The binder covers a patch of bacterial holo-[acyl-carrier-protein] synthase formed by several helices and a loop, where aromatic side chains lie among charged ones, many of them arginines.

Target sequence: MIIGIGTDIVVIDRINAAITRFGDRFLRRIFTDGEISQAQKRKSPDTGPDTGPDTGPDTGSDTGPNARFYAMRFAAKEAAWKALSPGRDQGVGWRDFEVISNPDGSPGLLFHGRAAGVFETMTNGKGKTSLSLSDDGGFALAFVVLSAS

Starting design, a 67-residue minibinder: MKRLTVWSLRVRASFVLKGVDEELSEEEIDRLMDEIENDPNIRTPEDVVEFLRKKFGKDVEIEIEEL

Computed backbone of the complex, before any changes:
Amino acid sequence: MIIGIGTDIVVIDRINAAITRFGDRFLRRIFTDGEISQAQKRKSPDTGPDTGPDTGPDTGSDTGPNARFYAMRFAAKEAAWKALSPGRDQGVGWRDFEVISNPDGSPGLLFHGRAAGVFETMTNGKGKTSLSLSDDGGFALAFVVLSAS
Amino acid sequence: MKRLTVWSLRVRASFVLKGVDEELSEEEIDRLMDEIENDPNIRTPEDVVEFLRKKFGKDVEIEIEEL
Repeated sequence: MIIGIGTDIVVIDRINAAITRFGDRFLRRIFTDGEISQAQKRKSPDTGPDTGPDTGPDTGSDTGPNARFYAMRFAAKEAAWKALSPGRDQGVGWRDFEVISNPDGSPGLLFHGRAAGVFETMTNGKGKTSLSLSDDGGFALAFVVLSAS
Repeated sequence: MKRLTVWSLRVRASFVLKGVDEELSEEEIDRLMDEIENDPNIRTPEDVVEFLRKKFGKDVEIEIEEL
């Protein structure tokens, strides 16, 4: 049974601008260490027509900025938050949501902290998360379904 | 004049504090951000203004710039 649904669309350049302006401070407030580590392991995806090897103060990677990667995870967290229903927000934060790779390579979603508690209550401990990510034309999209058997 | 930029799920805005003479260290800014992001009662930019007035004085002039 579907218990909640959320979607979000993010302008990738807005995330790139935030990374350029605020650097590691922005990343660490929004993304988990696991997500940041995963971003650093990837080859630099094409982030636009004029992407240099080093476009900001956070340059610890040979791949340059990972704006598409982060934008999709930013959208995923917003979509997950919407799926939990804003009326049930009990101080849920960005890092309460973590995008992971499932065993089959597809994107997955873990809840931590207060978000995990909300989801547990919402589903009586029988919940499942489903996540789909896409990007095109400078936009990142995430779609989250919360279900319980 | 100091700027605090909040990128929480609920609040996406910059807050410009006027008349605050002391410099805020990076550590003090991080503590403020942690308090704002972890307080379930801070849900709007106006809630952040109230929080900042408690920290810096009720007469602090604060401008909101939405992101």

Every structure and outcome here is a model's prediction, and none has been checked by experiment. Each design makes one edit to the incumbent, the best design so far, and replaces it only by ranking higher.

What does L9M do in the loop after the binder's first strand?

Result: The ranking is about level, so leucine stays. Leucine rests against target W81, V92, G93 and W94; methionine trades V92 for F97, while binder R10 loses its salt bridge to target D89. Either flexible or branched, a sizeable hydrophobic chain seems acceptable here.

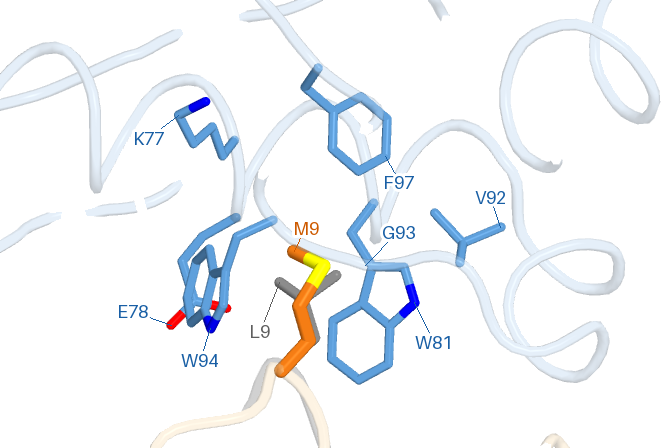
L9M near target W81, W94 and F97, with the old side chain gray, the new one orange and target residues blue. Each close-up shows one of several predicted models, with close polar atoms joined by dashes; the text goes by what most predictions agree on, which may be fewer bonds.

How does R12I fare in the second strand?

Result: It ranks far lower, and the model cannot place the binder reliably. Arginine forms a salt bridge with target E78 and lies against W94. Short, uncharged isoleucine probably cannot replace that combination of reach and charge.

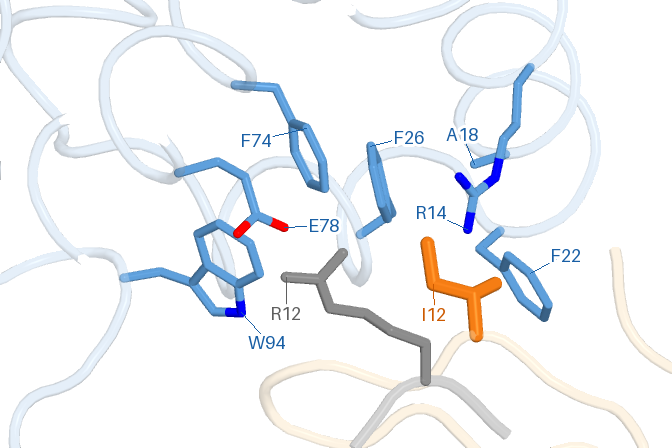
R12I with target E78 and W94.

What about D34M, in the first helix?

Result: This design ranks lower. Aspartate pairs with target R29, which neutral methionine cannot do, and the binder's placement becomes uncertain, plausibly for that reason.

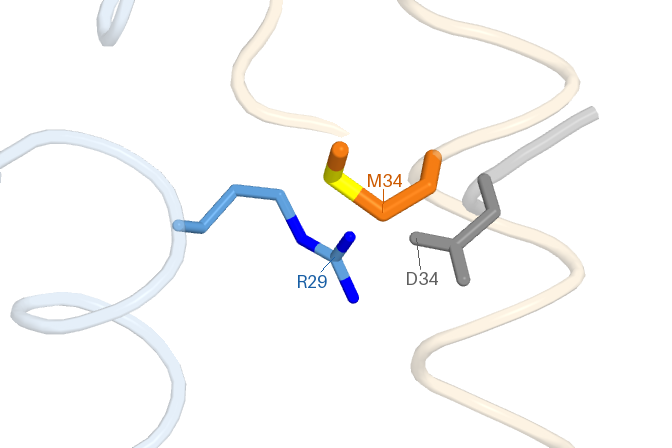
D34M beside target R29.

One turn along that helix, what happens with N38F?

Result: The design ranks higher and becomes the incumbent. Asparagine only grazes target R114, whereas phenylalanine lies against G93 and adds a backbone hydrogen bond with R114. Binder E37 also gains contact with target G93 and a hydrogen bond to the backbone of W94, so the benefit may come partly from seating this neighbour better.

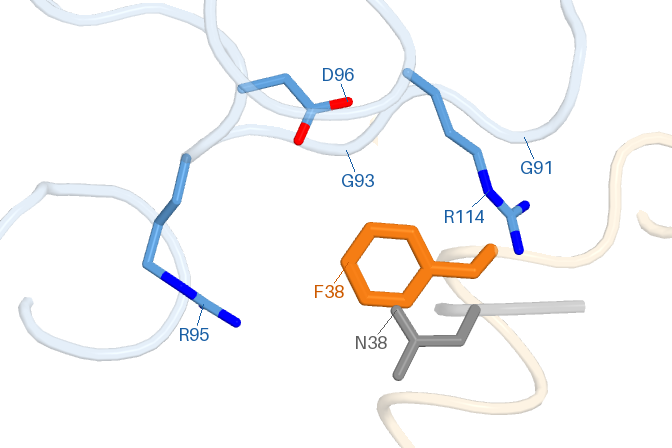
N38F with target G93 and R114.

What if the binder's loop takes a charge, with L9R?

Result: The ranking drops far lower, despite new salt bridges from R9 to target E78 and from binder E65 to target R21. Arginine keeps leucine's contacts with W81 and W94 but not V92 and G93. Binder W7 also loses target F22, and binder R10 loses W81 and its hydrogen bond to the V92 backbone. The added charge pairs apparently cannot repay the disturbed fit.

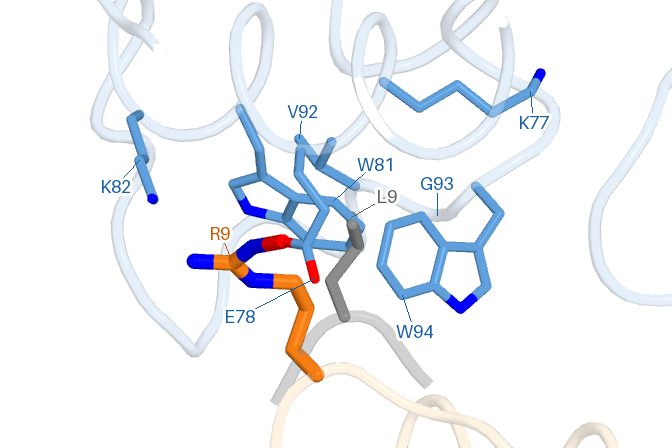
L9R among target E78, W81 and W94.

How does the second strand respond to R12M?

Result: Far lower is where it ranks, and the binder shifts. Methionine touches target R14, giving up arginine's contacts with E78 and W94. Binder R10 takes over E78 and L9 reaches target F26 and F74, but binder T5 leaves F22 and W7 loses its backbone hydrogen bond to W94. As with isoleucine, removing the charge seems to remove an anchor.

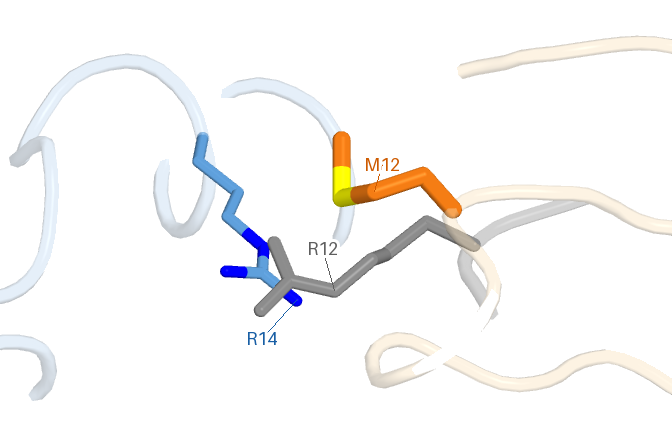
R12M near target R14, with the old binder laid onto the new pose.

What follows from reversing a loop charge with R10D?

Result: It ranks far lower, with no dependable binding arrangement. Arginine lies against target W81, pairs with D89 and hydrogen-bonds to the V92 backbone. Aspartate is much shorter and would be expected to repel D89.

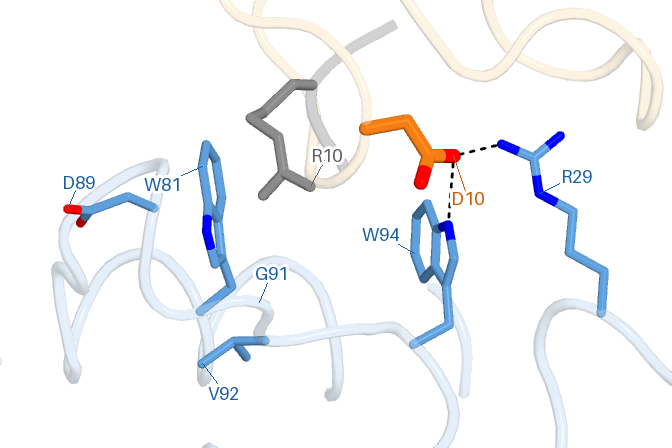
R10D with target W81, D89 and V92.

Back in the first helix, what does E37L do?

Result: This edit ranks far lower and leaves the docking unresolved. Glutamate pairs with target R29, touches G93 and hydrogen-bonds to the W94 backbone. Leucine has similar bulk, but its side chain can make neither polar interaction.

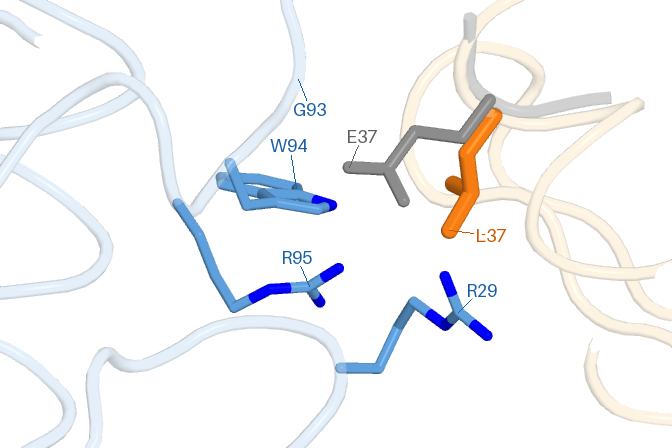
E37L near target R29, G93 and W94, with the variant laid onto the earlier design's pose.

And if that side chain is removed, with E37G?

Result: The design ranks lower, though it falls less than with leucine. Glutamate's contacts give way to a faint brush with target V92. Perhaps an empty space in this polar spot costs less than a mismatched side chain.

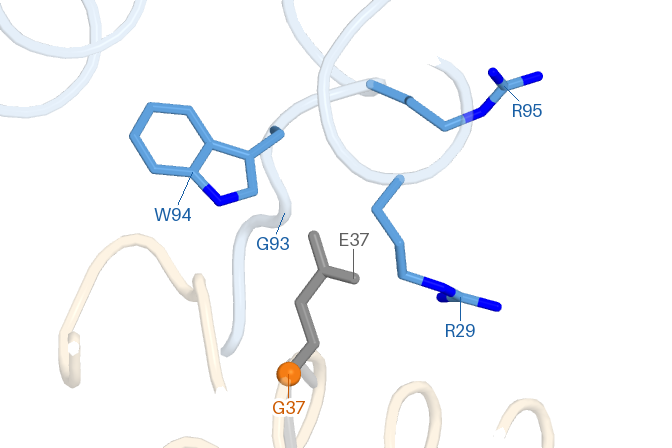
E37G with target R29, G93 and W94.

How does the binder's loop handle L9T?

Result: It ranks far lower, and the model loses confidence in the complex. Threonine is smaller and more polar than leucine, and probably fills the space by target W81, V92, G93 and W94 poorly. Together with methionine and arginine, this suggests a need for nonpolar bulk.

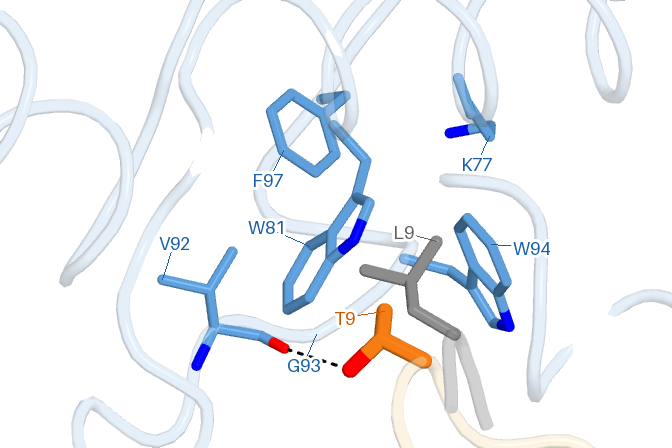
L9T among target W81, V92, G93 and W94.

What comes of W7F in the first strand?

Result: The rank is essentially unchanged, and tryptophan is kept. Phenylalanine preserves the contact with target F26 and the backbone hydrogen bond to W94, losing F22 but settling against I30, F74 and W94. Either ring appears to suit this aromatic cluster.

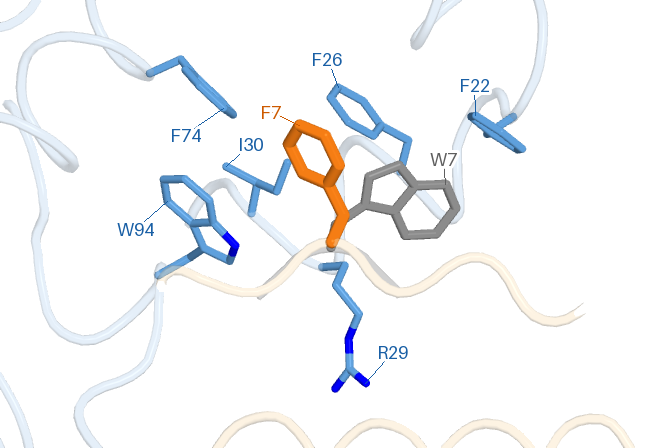
W7F with target F22, F26, I30, F74 and W94.

What does the first helix make of E37R?

Result: The design ranks far lower, with no trustworthy placement. A positive charge replaces the glutamate that pairs with target R29, likely turning attraction into repulsion. Every replacement tried here points to the value of the acid.

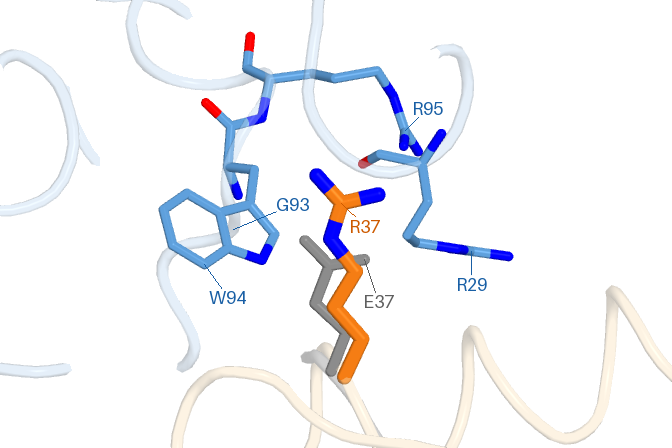
E37R near target R29 and W94, with the variant laid onto the earlier design's pose.

In the same helix, how does M33L compare?

Result: It ranks higher, so L33 joins F38 in the incumbent. Methionine makes only marginal contact with target R29, while leucine sits against it, although binder R10 loses its hydrogen bond to the target's V92 backbone. Leucine favors helices and is less flexible, which may give the long R29 side chain a steadier surface.

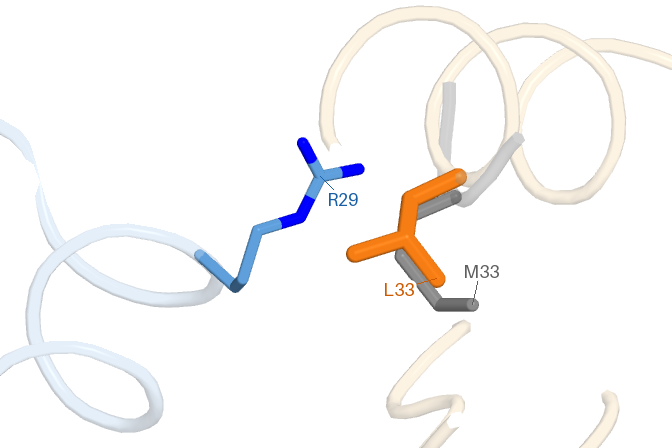
M33L beside target R29.

What happens at the binder's C-terminus with L67I?

Result: The two rank about equally, and the edit is not kept. Leucine touches target F22, isoleucine just skims R21, and binder L33 gains a backbone hydrogen bond with R29. This terminal contact seems to matter little.

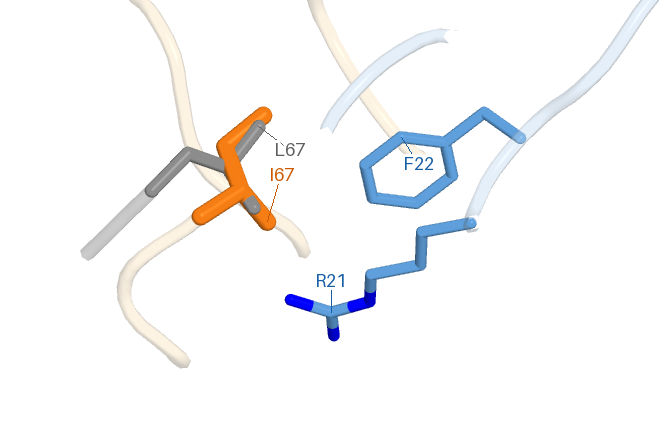
L67I near target R21 and F22.

How does D34W fare in the first helix?

Result: It ranks far lower, and the binder's position is again in doubt. Like methionine, tryptophan forfeits aspartate's salt bridge to target R29; its rigid bulk may explain the steeper fall.

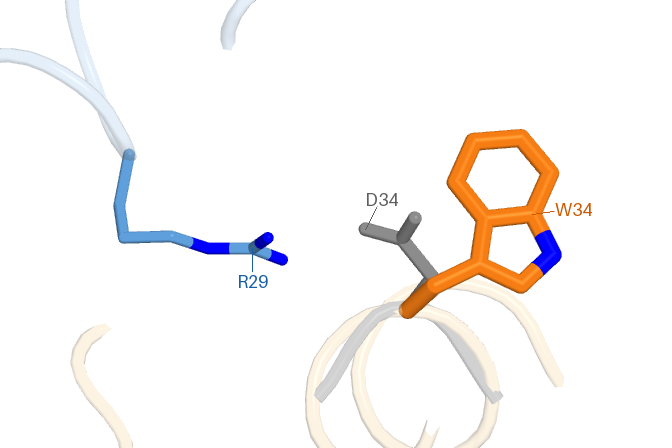
D34W beside target R29, with the variant laid onto the earlier design's pose.

What about R43M, in the loop after that helix?

Result: The ranking falls far lower, without a credible docked structure. In the incumbent, arginine forms a salt bridge with target D89. Methionine keeps much of the length but none of the charge, suggesting that the charge matters.

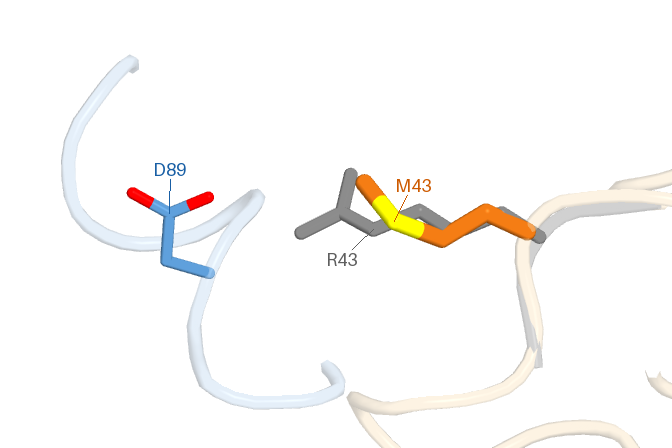
R43M near target D89.

What does W7L do to the first strand?

Result: This design ranks far lower. Tryptophan lies against target F22, F26 and R29 and makes a backbone hydrogen bond with W94, while leucine holds no stable contact. Since phenylalanine is tolerated, the site seems to need a broad, flat ring beyond mere hydrophobicity.

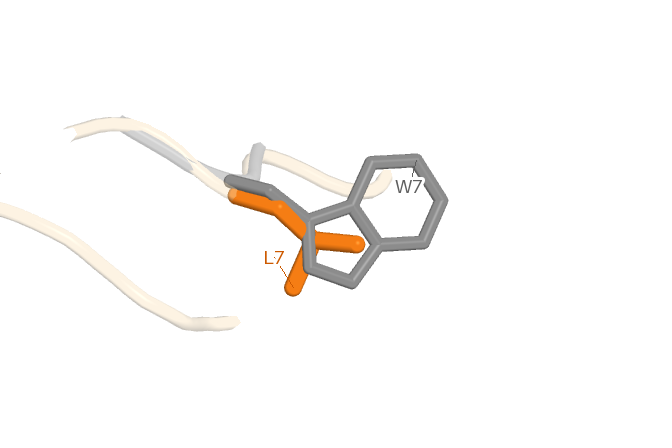
W7L, with the old binder laid onto the new pose and no target residue close enough to draw.

And what comes of F38R in the first helix?

Result: It ranks higher and takes over as incumbent. Arginine gives up phenylalanine's contact with target G93, keeps the backbone hydrogen bond with R114, and adds a salt bridge to D96 and a hydrogen bond to the G91 backbone. It also lies against R114, and its gains apparently outweigh that nearby like charge. Both replacements for asparagine are larger, so reach may help, with arginine adding polar partners.

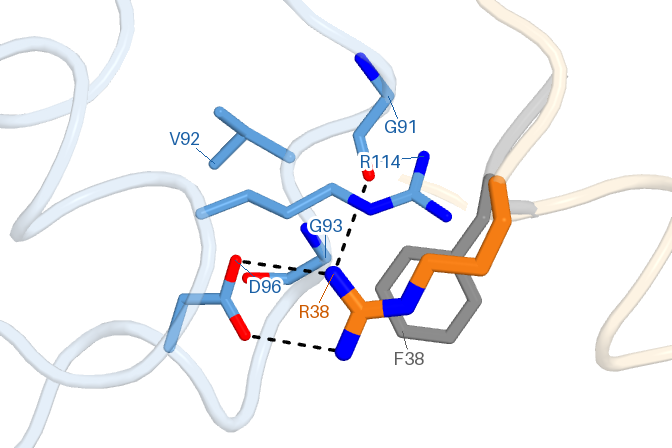
F38R among target G91, D96 and R114.

This last design is the best overall. It carries M33L and N38R, the latter by way of phenylalanine, ranks far higher than the start, and has a confidently predicted interface.

Final design: MKRLTVWSLRVRASFVLKGVDEELSEEEIDRLLDEIERDPNIRTPEDVVEFLRKKFGKDVEIEIEEL

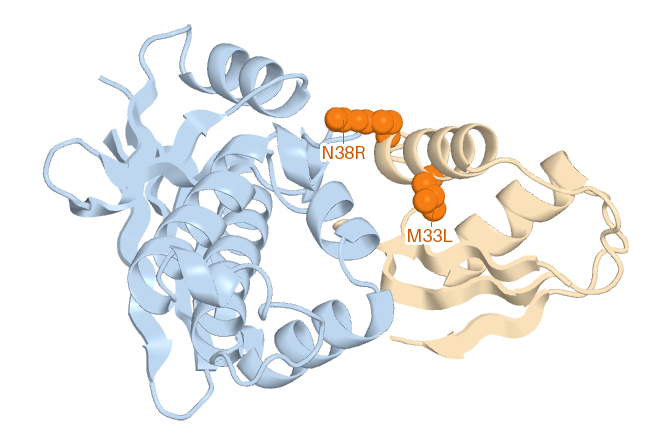
The whole final complex, with the target pale blue, the binder pale orange and side chains that differ from the start as orange spheres.

So what does this target want from a binder? The predictions favor a nonpolar centre: an aromatic ring at binder position 7 against the target's phenylalanines, and leucine or methionine at 9 against W81 and W94.

Around that centre they favor matched charges. Binder D34 and E37 meet target R29, with L33 resting alongside. Binder R12 pairs with target E78, R10 with D89, and R38 with D96 while also bonding to the loop backbone. R43 is worth keeping too, although its bridge to D89 does not appear in the final model.

The predictions argue against neutralizing or reversing the charges at 10, 12, 34, 37 and 43, removing the ring at 7, or putting a small polar or charged residue at 9, even one that gains a salt bridge.